Q: The target is the Activator of Hsp90 ATPase homologue 1/2-like C-terminal domain-containing protein from Nocardioides.

Target sequence: MDPIRNAFVVDATPALAFEVFTLGMGSWWDRAYTPDPDSFDGIAIVPEVGAPVAMVHGDSSYPFGNVTVWEPGARYAQTFWLAMDPAHPSTLEVTFTGTDAGTRVEFEHGGWNDDNASYREKYGDWSLLLDRYRAAVAETG

Starting minibinder: RYRSRDLLETLARNIRLQFRFAMRARRGGDRGATRRFRRVFRRFERLFLEMLPDDLKPSARRIFRRVERLLFR

Structure prediction before any mutation:
Amino acid sequence: MDPIRNAFVVDATPALAFEVFTLGMGSWWDRAYTPDPDSFDGIAIVPEVGAPVAMVHGDSSYPFGNVTVWEPGARYAQTFWLAMDPAHPSTLEVTFTGTDAGTRVEFEHGGWNDDNASYREKYGDWSLLLDRYRAAVAETG
Amino acid sequence: RYRSRDLLETLARNIRLQFRFAMRARRGGDRGATRRFRRVFRRFERLFLEMLPDDLKPSARRIFRRVERLLFR
């Protein structure tokens, strides 16, 4: 089953595009796509392979992935189980490639297999979330 | 794999960058952004410490307290 893909160019360096995507994730993530929109504080991301990626809601945190690739300015990847069975996670992968026009960002939500494929149809809104990311890059740059 | 000094430098850099994102949101009208960042910072600290070998945890805790004083004074 094919990954869900989005690609676009942002007017920023690869380093900035990477930082906004990862370290700024809680700032551009839409609270409507969290366990509880009213209590969403942000996303904690540790820049280490193996570290959990977690939504923060007051005194609680809700891990939804683990970092699998941390290559500043080039590539970020994590496992992903938001709104799905954490025993059978999918994957997110993003690459950042410098161009004359800025940085080409290539996003993939993949890792689909027999144990998680039924969840794939839930994730039709990535373009909306990534529009928020693009706005965050424009505001930072 | 990670040298202790490189890990602490990475920690400090990432905290400062995350704080800058919160400050930009505050300047853009999100008045709660700094308060929410403080909560995120505490969870980041917990998650980071859980990854460390036990013998590195006291040093990392000292760095977190120092950074916290600089950012939230």

Every structure and every change in binding discussed here is predicted, not measured. What does the binder mutation L7I do in the first round?

A: L7I leaves predicted binding unchanged, so the starting design stays. In helix 1, L7 rests against the target's E48, while isoleucine finds no steady partner. That contact seems to contribute little.

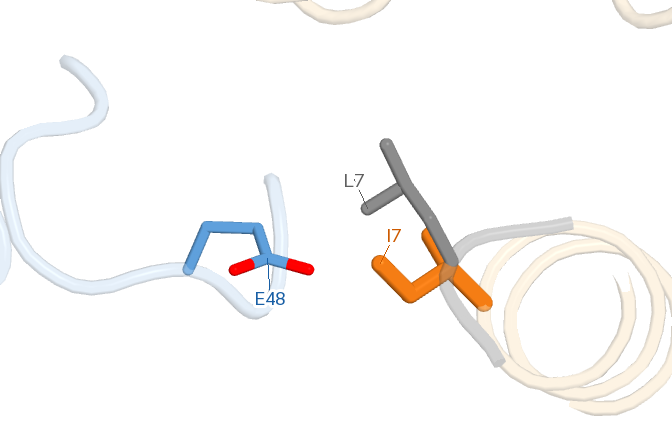
L7I beside target E48, with the old side chain gray, the new one orange and the target's residues blue. Only one of the repeated predictions is pictured each time, with dashes for its possible hydrogen bonds; some don't hold up in repeat predictions, and the text doesn't count them.

Q: What about R36V, in helix 2?

A: The calculation strongly disfavors R36V. The arginine lies against the target's D41, despite the like charge of target R31 nearby. With valine, the binder cannot be placed reliably, so there are no new contacts to interpret.

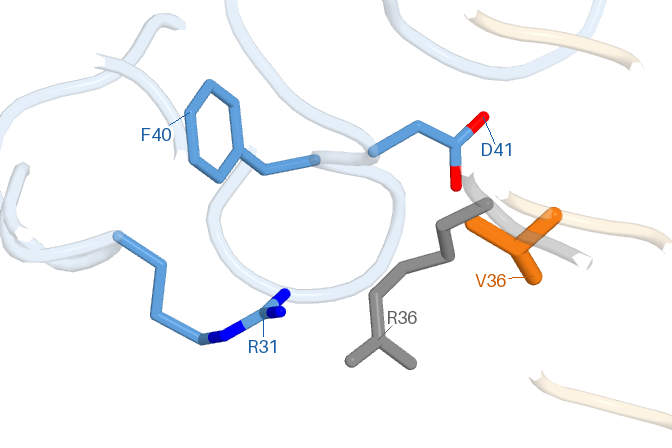
R36V laid onto the earlier design's pose, near target R31, F40 and D41.

Q: And F44V, farther along that helix?

A: With F44V the modelled interface improves, and this becomes the best design so far. Phenylalanine covers the target's I45, V46 and P47, whereas valine sits against target A44 and V46. A smaller hydrophobic group may fit this patch more comfortably, even though binder Y2 and F48 lose contacts.

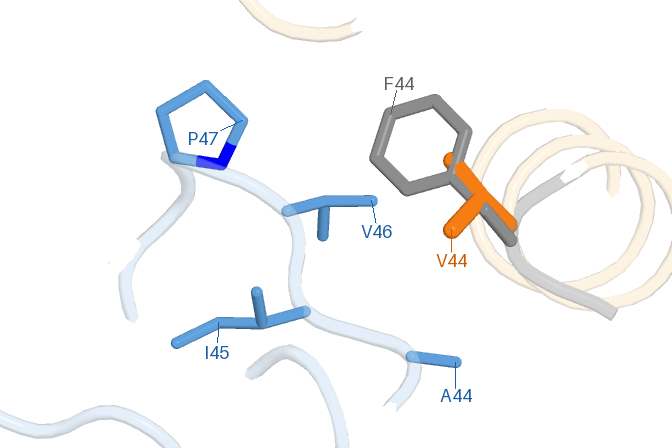
F44V with target A44, I45, V46 and P47.

Q: With V44 in place, how does F21N fare?

A: F21N lowers predicted affinity. From helix 1, the ring spreads across the target's helical residues E19, V20, L23 and G24, but asparagine only grazes target S27 and T140. Losing that broad nonpolar cover is the likely cost.

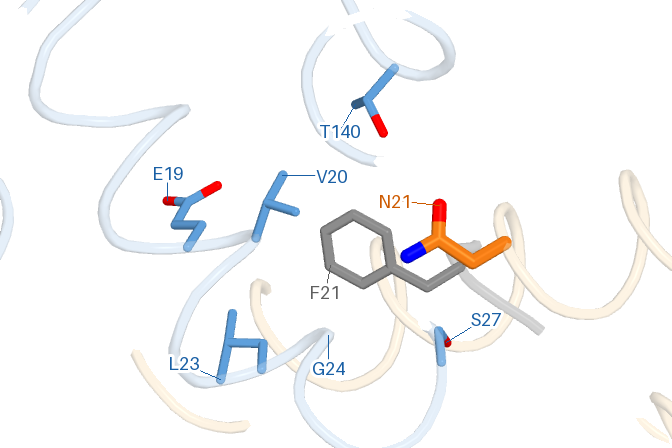
F21N with target E19, V20, L23, G24, S27 and T140.

Q: What happens with R43A?

A: R43A is expected to help, and it joins F44V in the best design so far. This helix 2 arginine touches the target's A44, V56 and S61, hydrogen-bonding to the serine. Alanine keeps only V56, but binder T10 now meets target P47, and binder F48 regains target V46. Removing bulk may let the helices settle better.

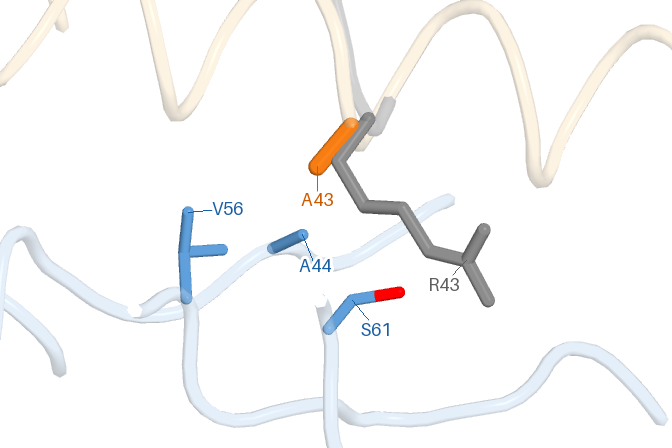
R43A with target A44, V56 and S61.

Q: How about R36L+L47N?

A: Predicted binding is sharply reduced by R36L+L47N. Both helix 2 positions keep their target partners, D41 for position 36 and P52 for position 47, though binder R39 loses its packing against D41. Removing a positive charge beside aspartate could hurt, as could setting a polar amide against proline, but their effects can't be separated.

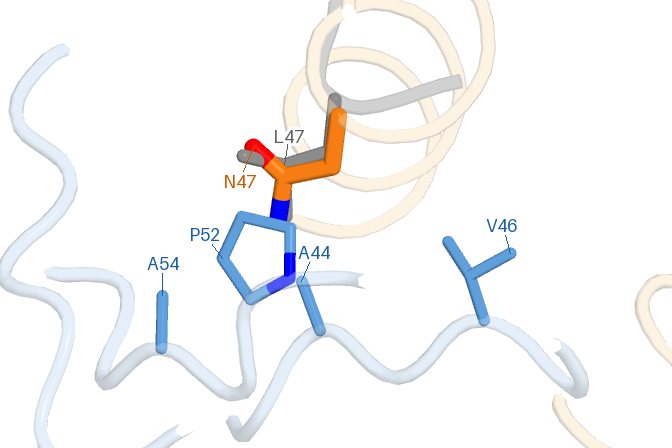
L47N with target A44, V46, P52 and A54.

Q: What comes of R24Y+V40A?

A: The modelled interface deteriorates badly with R24Y+V40A. In helix 1, R24 hydrogen-bonds to the backbone of target E139, a region tyrosine merely brushes. Binder V40 nestles against the target's strand residues G42, A44 and V56, where alanine has little reach. Either loss may contribute.

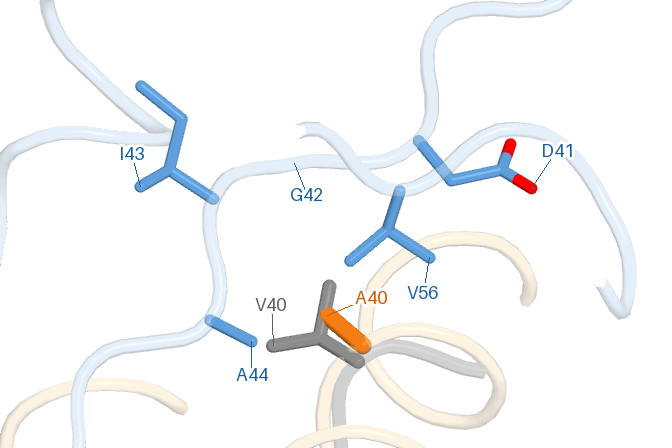
V40A with target D41, G42, I43, A44 and V56.

Q: And Q18F, in helix 1?

A: Q18F is expected to hurt. Glutamine leans on the target's L23, but the ring makes no lasting contact, and binder R24 also loses packing against target E139. A hydrophobic neighbor apparently isn't enough to make an aromatic group fit.

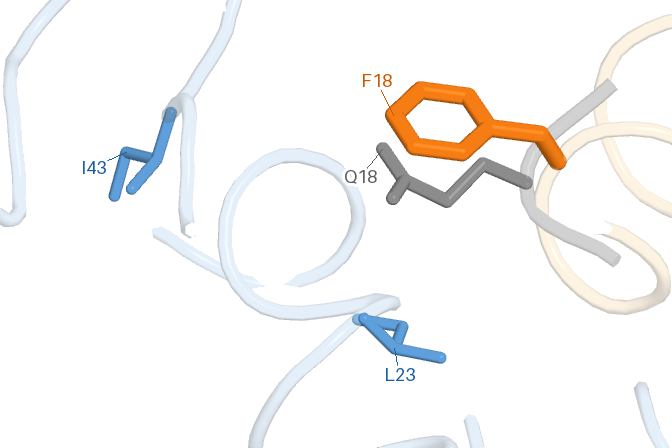
Q18F with target L23 and I43.

Q: What does R3Q do?

A: Predicted affinity is about the same with R3Q, and it isn't kept. Glutamine gives up a salt bridge from the start of helix 1 to the target's E48, suggesting that this particular pairing is dispensable.

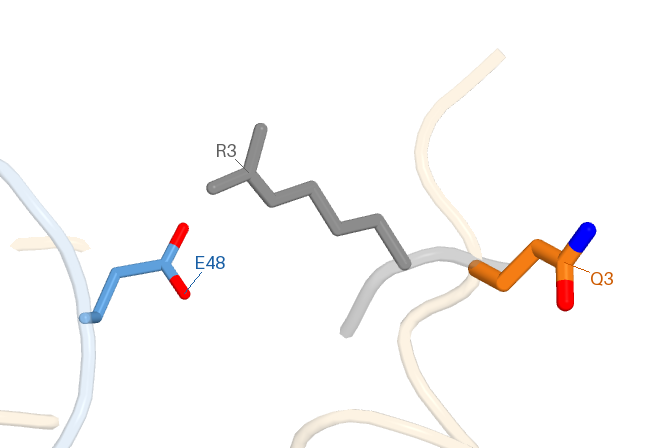
R3Q beside target E48.

Q: How does R24Q compare?

A: The calculation neither favors nor disfavors R24Q, so arginine stays. Its hydrogen bond to the backbone of target E139 gives way to one from glutamine to target T140. One polar contact plausibly substitutes for the other.

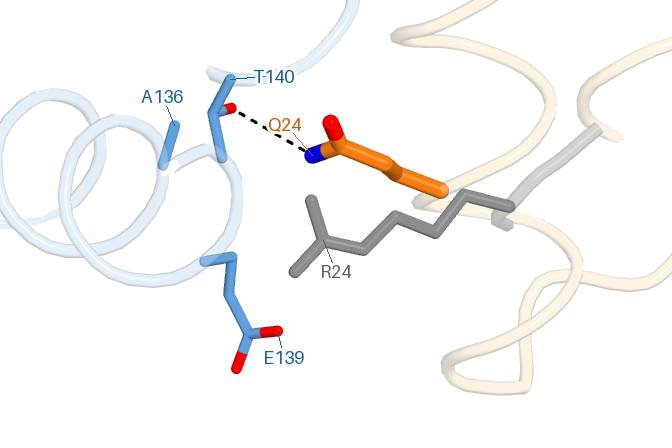
R24Q with target A136, E139 and T140.

Q: What about R24F+R36E?

A: R24F+R36E gives much lower predicted affinity. Phenylalanine touches the target's E139 and T140 but lacks arginine's hydrogen bond, while glutamate puts a negative charge beside target D41. Repulsion may add to the cost of losing R36, though this round isolates neither mutation.

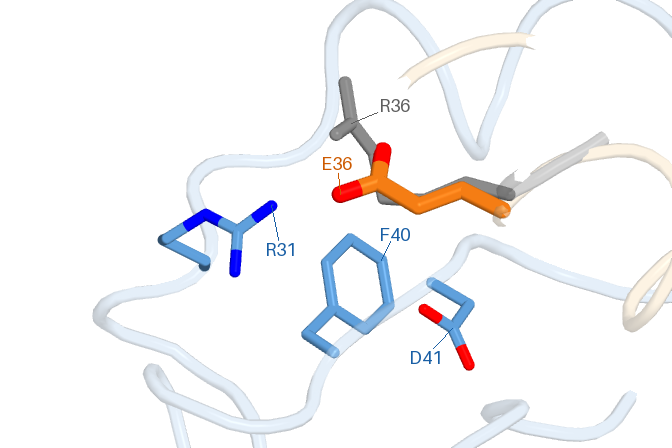
R36E with target R31, F40 and D41.

Q: And I15L+M51R?

A: Predicted binding is improved by I15L+M51R, and both enter the best design so far. Position 15 has no steady target contact before or after. In helix 2, methionine simply lies against the target's E48 and A51. Arginine forms a salt bridge with E48, hydrogen-bonds to the backbone of target V49 and G50, and contacts G50 and A51. Its charge and hydrogen-bond donors suit this acidic loop, a plausible explanation, although a contribution from I15L can't be excluded.

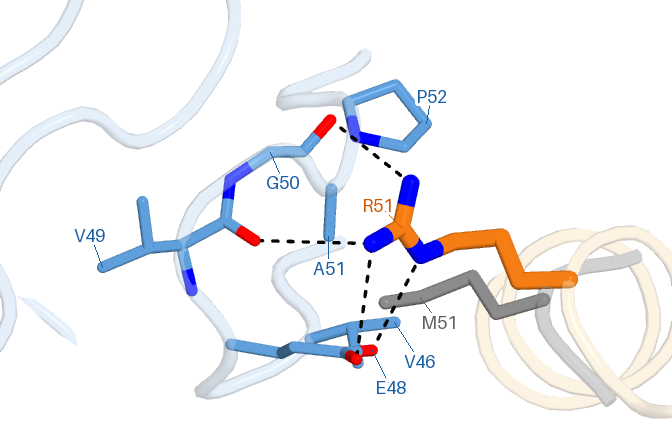
M51R with target V46, E48, V49, G50, A51 and P52.

Q: From that design, what does R5E change?

A: R5E makes no real difference to predicted binding and is set aside. Neither side chain at this helix 1 position engages the target, which probably explains why reversing the charge is tolerated.

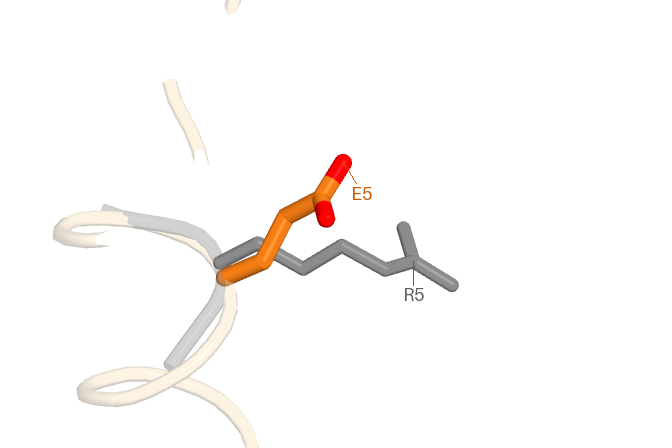
R5E, with no target residue close enough to draw.

Q: What about E9A?

A: The modelled interface holds steady with E9A, so glutamate stays. Here too, neither the old nor the new residue keeps in contact with the target.

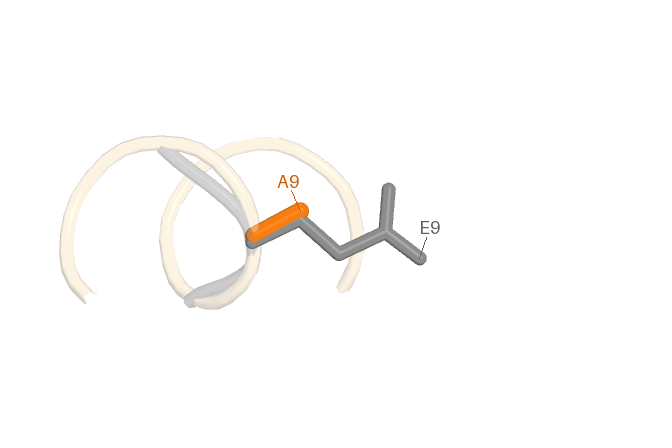
E9A, with no target residue within drawing range.

Q: How does S4F+A33R fare?

A: S4F+A33R leaves predicted affinity roughly level and isn't carried forward. Neither site, in helix 1 and helix 2 respectively, holds a target contact before or after. Shifts elsewhere may cancel out: binder Q18 and F21 gain hydrogen bonds, while binder L7 and L11 slip off target P47.

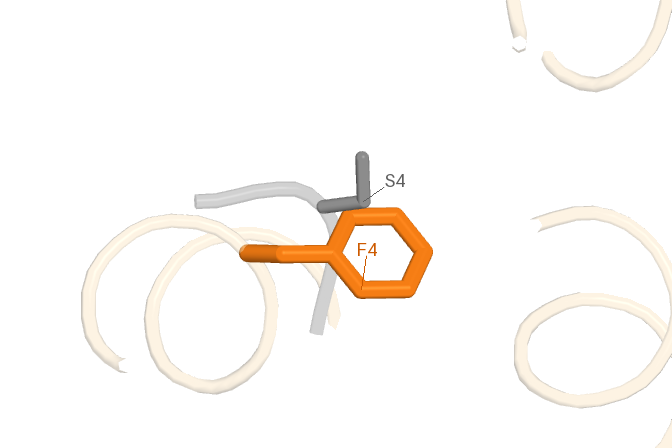
S4F, with no target residue near enough to show.

Q: And A33R alone?

A: By itself, A33R reduces predicted binding. Like alanine, arginine has no steady target partner. Binder L7 loses target P47, but that also happens with S4F present, so the contacts don't explain the difference.

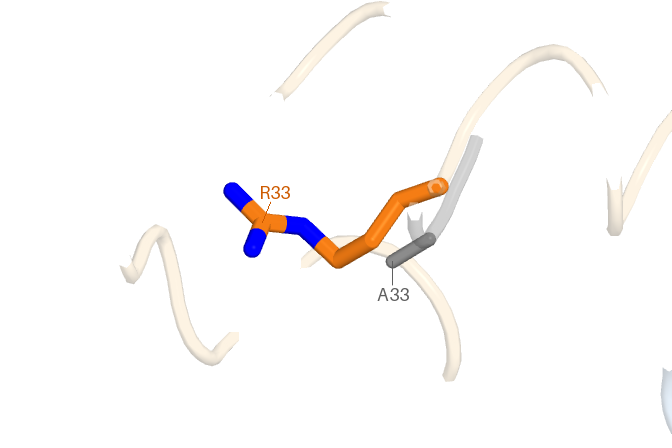
A33R, with no target residue close enough to draw.

Q: What is the result of Q18K+R36S?

A: Q18K+R36S is expected to hurt considerably. Lysine keeps glutamine's contact with target L23 and adds hydrogen bonds to the target backbone at L23 and I43, while serine hydrogen-bonds to target D41. These gains don't explain the drop. Losing R36 is a reasonable suspect given R36V, but Q18K may share the blame.

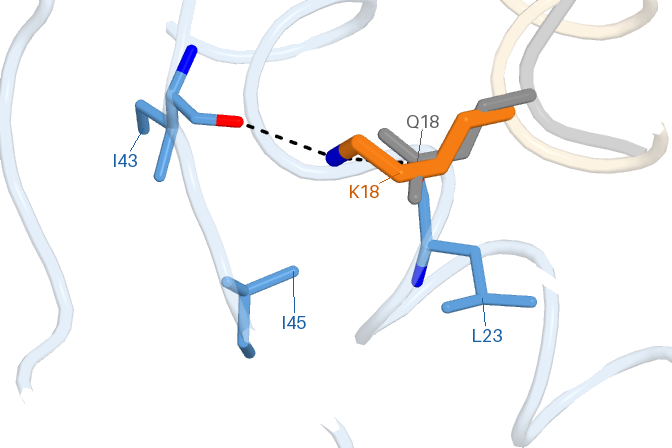
Q18K with target L23, I43 and I45.

Q: What about F21K+L47K?

A: Predicted affinity falls steeply with F21K+L47K. Binder K21 trades the ring's packing over target V20, L23 and G24 for a hydrogen bond to target T140, and binder L17 loses L23 too. Binder K47 keeps target P52, adding contact with target A44 and a hydrogen bond to target S61. The new polar bonds probably can't repay lost hydrophobic burial, though each mutation's share is unknown.

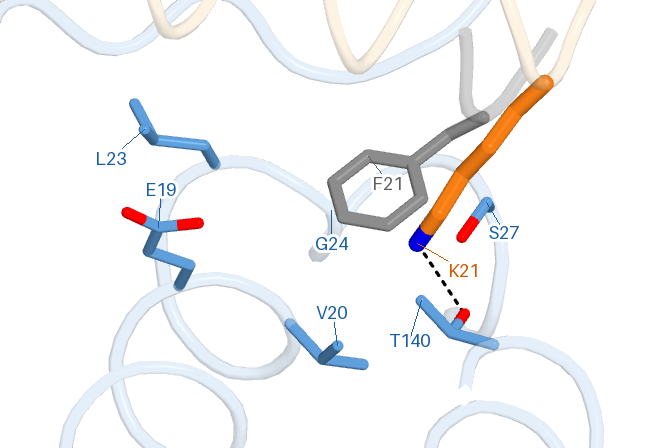
F21K with target E19, V20, L23, G24, S27 and T140.

Q: Which design is best overall?

A: It carries I15L+F44V+R43A+M51R. Its predicted binding is far better than the starting design's, and its interface is modelled with confidence.

Final sequence: RYRSRDLLETLARNLRLQFRFAMRARRGGDRGATRRFRRVFRAVERLFLERLPDDLKPSARRIFRRVERLLFR

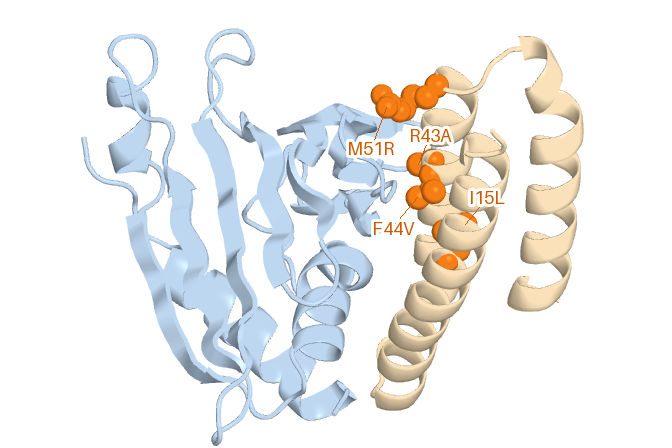
The final complex, with the target pale blue, the binder pale orange and the side chains that differ from the start as orange spheres.

Q: What does this target want from a binder?

A: On helix 1, the predictions favor a large hydrophobic group at position 21, where phenylalanine covers the target's V20, L23 and G24. Binder N14, L17 and Q18 also gather around L23, and position 24 accepts arginine or glutamine near target E139 and T140.

On helix 2, they favor arginine at 36, next to the salt bridge between binder R39 and target D41. Compact nonpolar residues suit the target's strands around A44 and V56, with alanine at binder position 43 and valine at 44. Binder V40, L47 against target P52, and R51 paired with target E48 also belong to the favored pattern, though their evidence comes from paired mutations.

The predictions argue against replacing R36, making position 21 polar, putting phenylalanine at 18 or adding arginine alone at 33. The substitutions at binder positions 3, 5, 7 and 9 change little. Extra hydrogen bonds are no guarantee of higher predicted affinity, and side-chain fit appears to matter at least as much.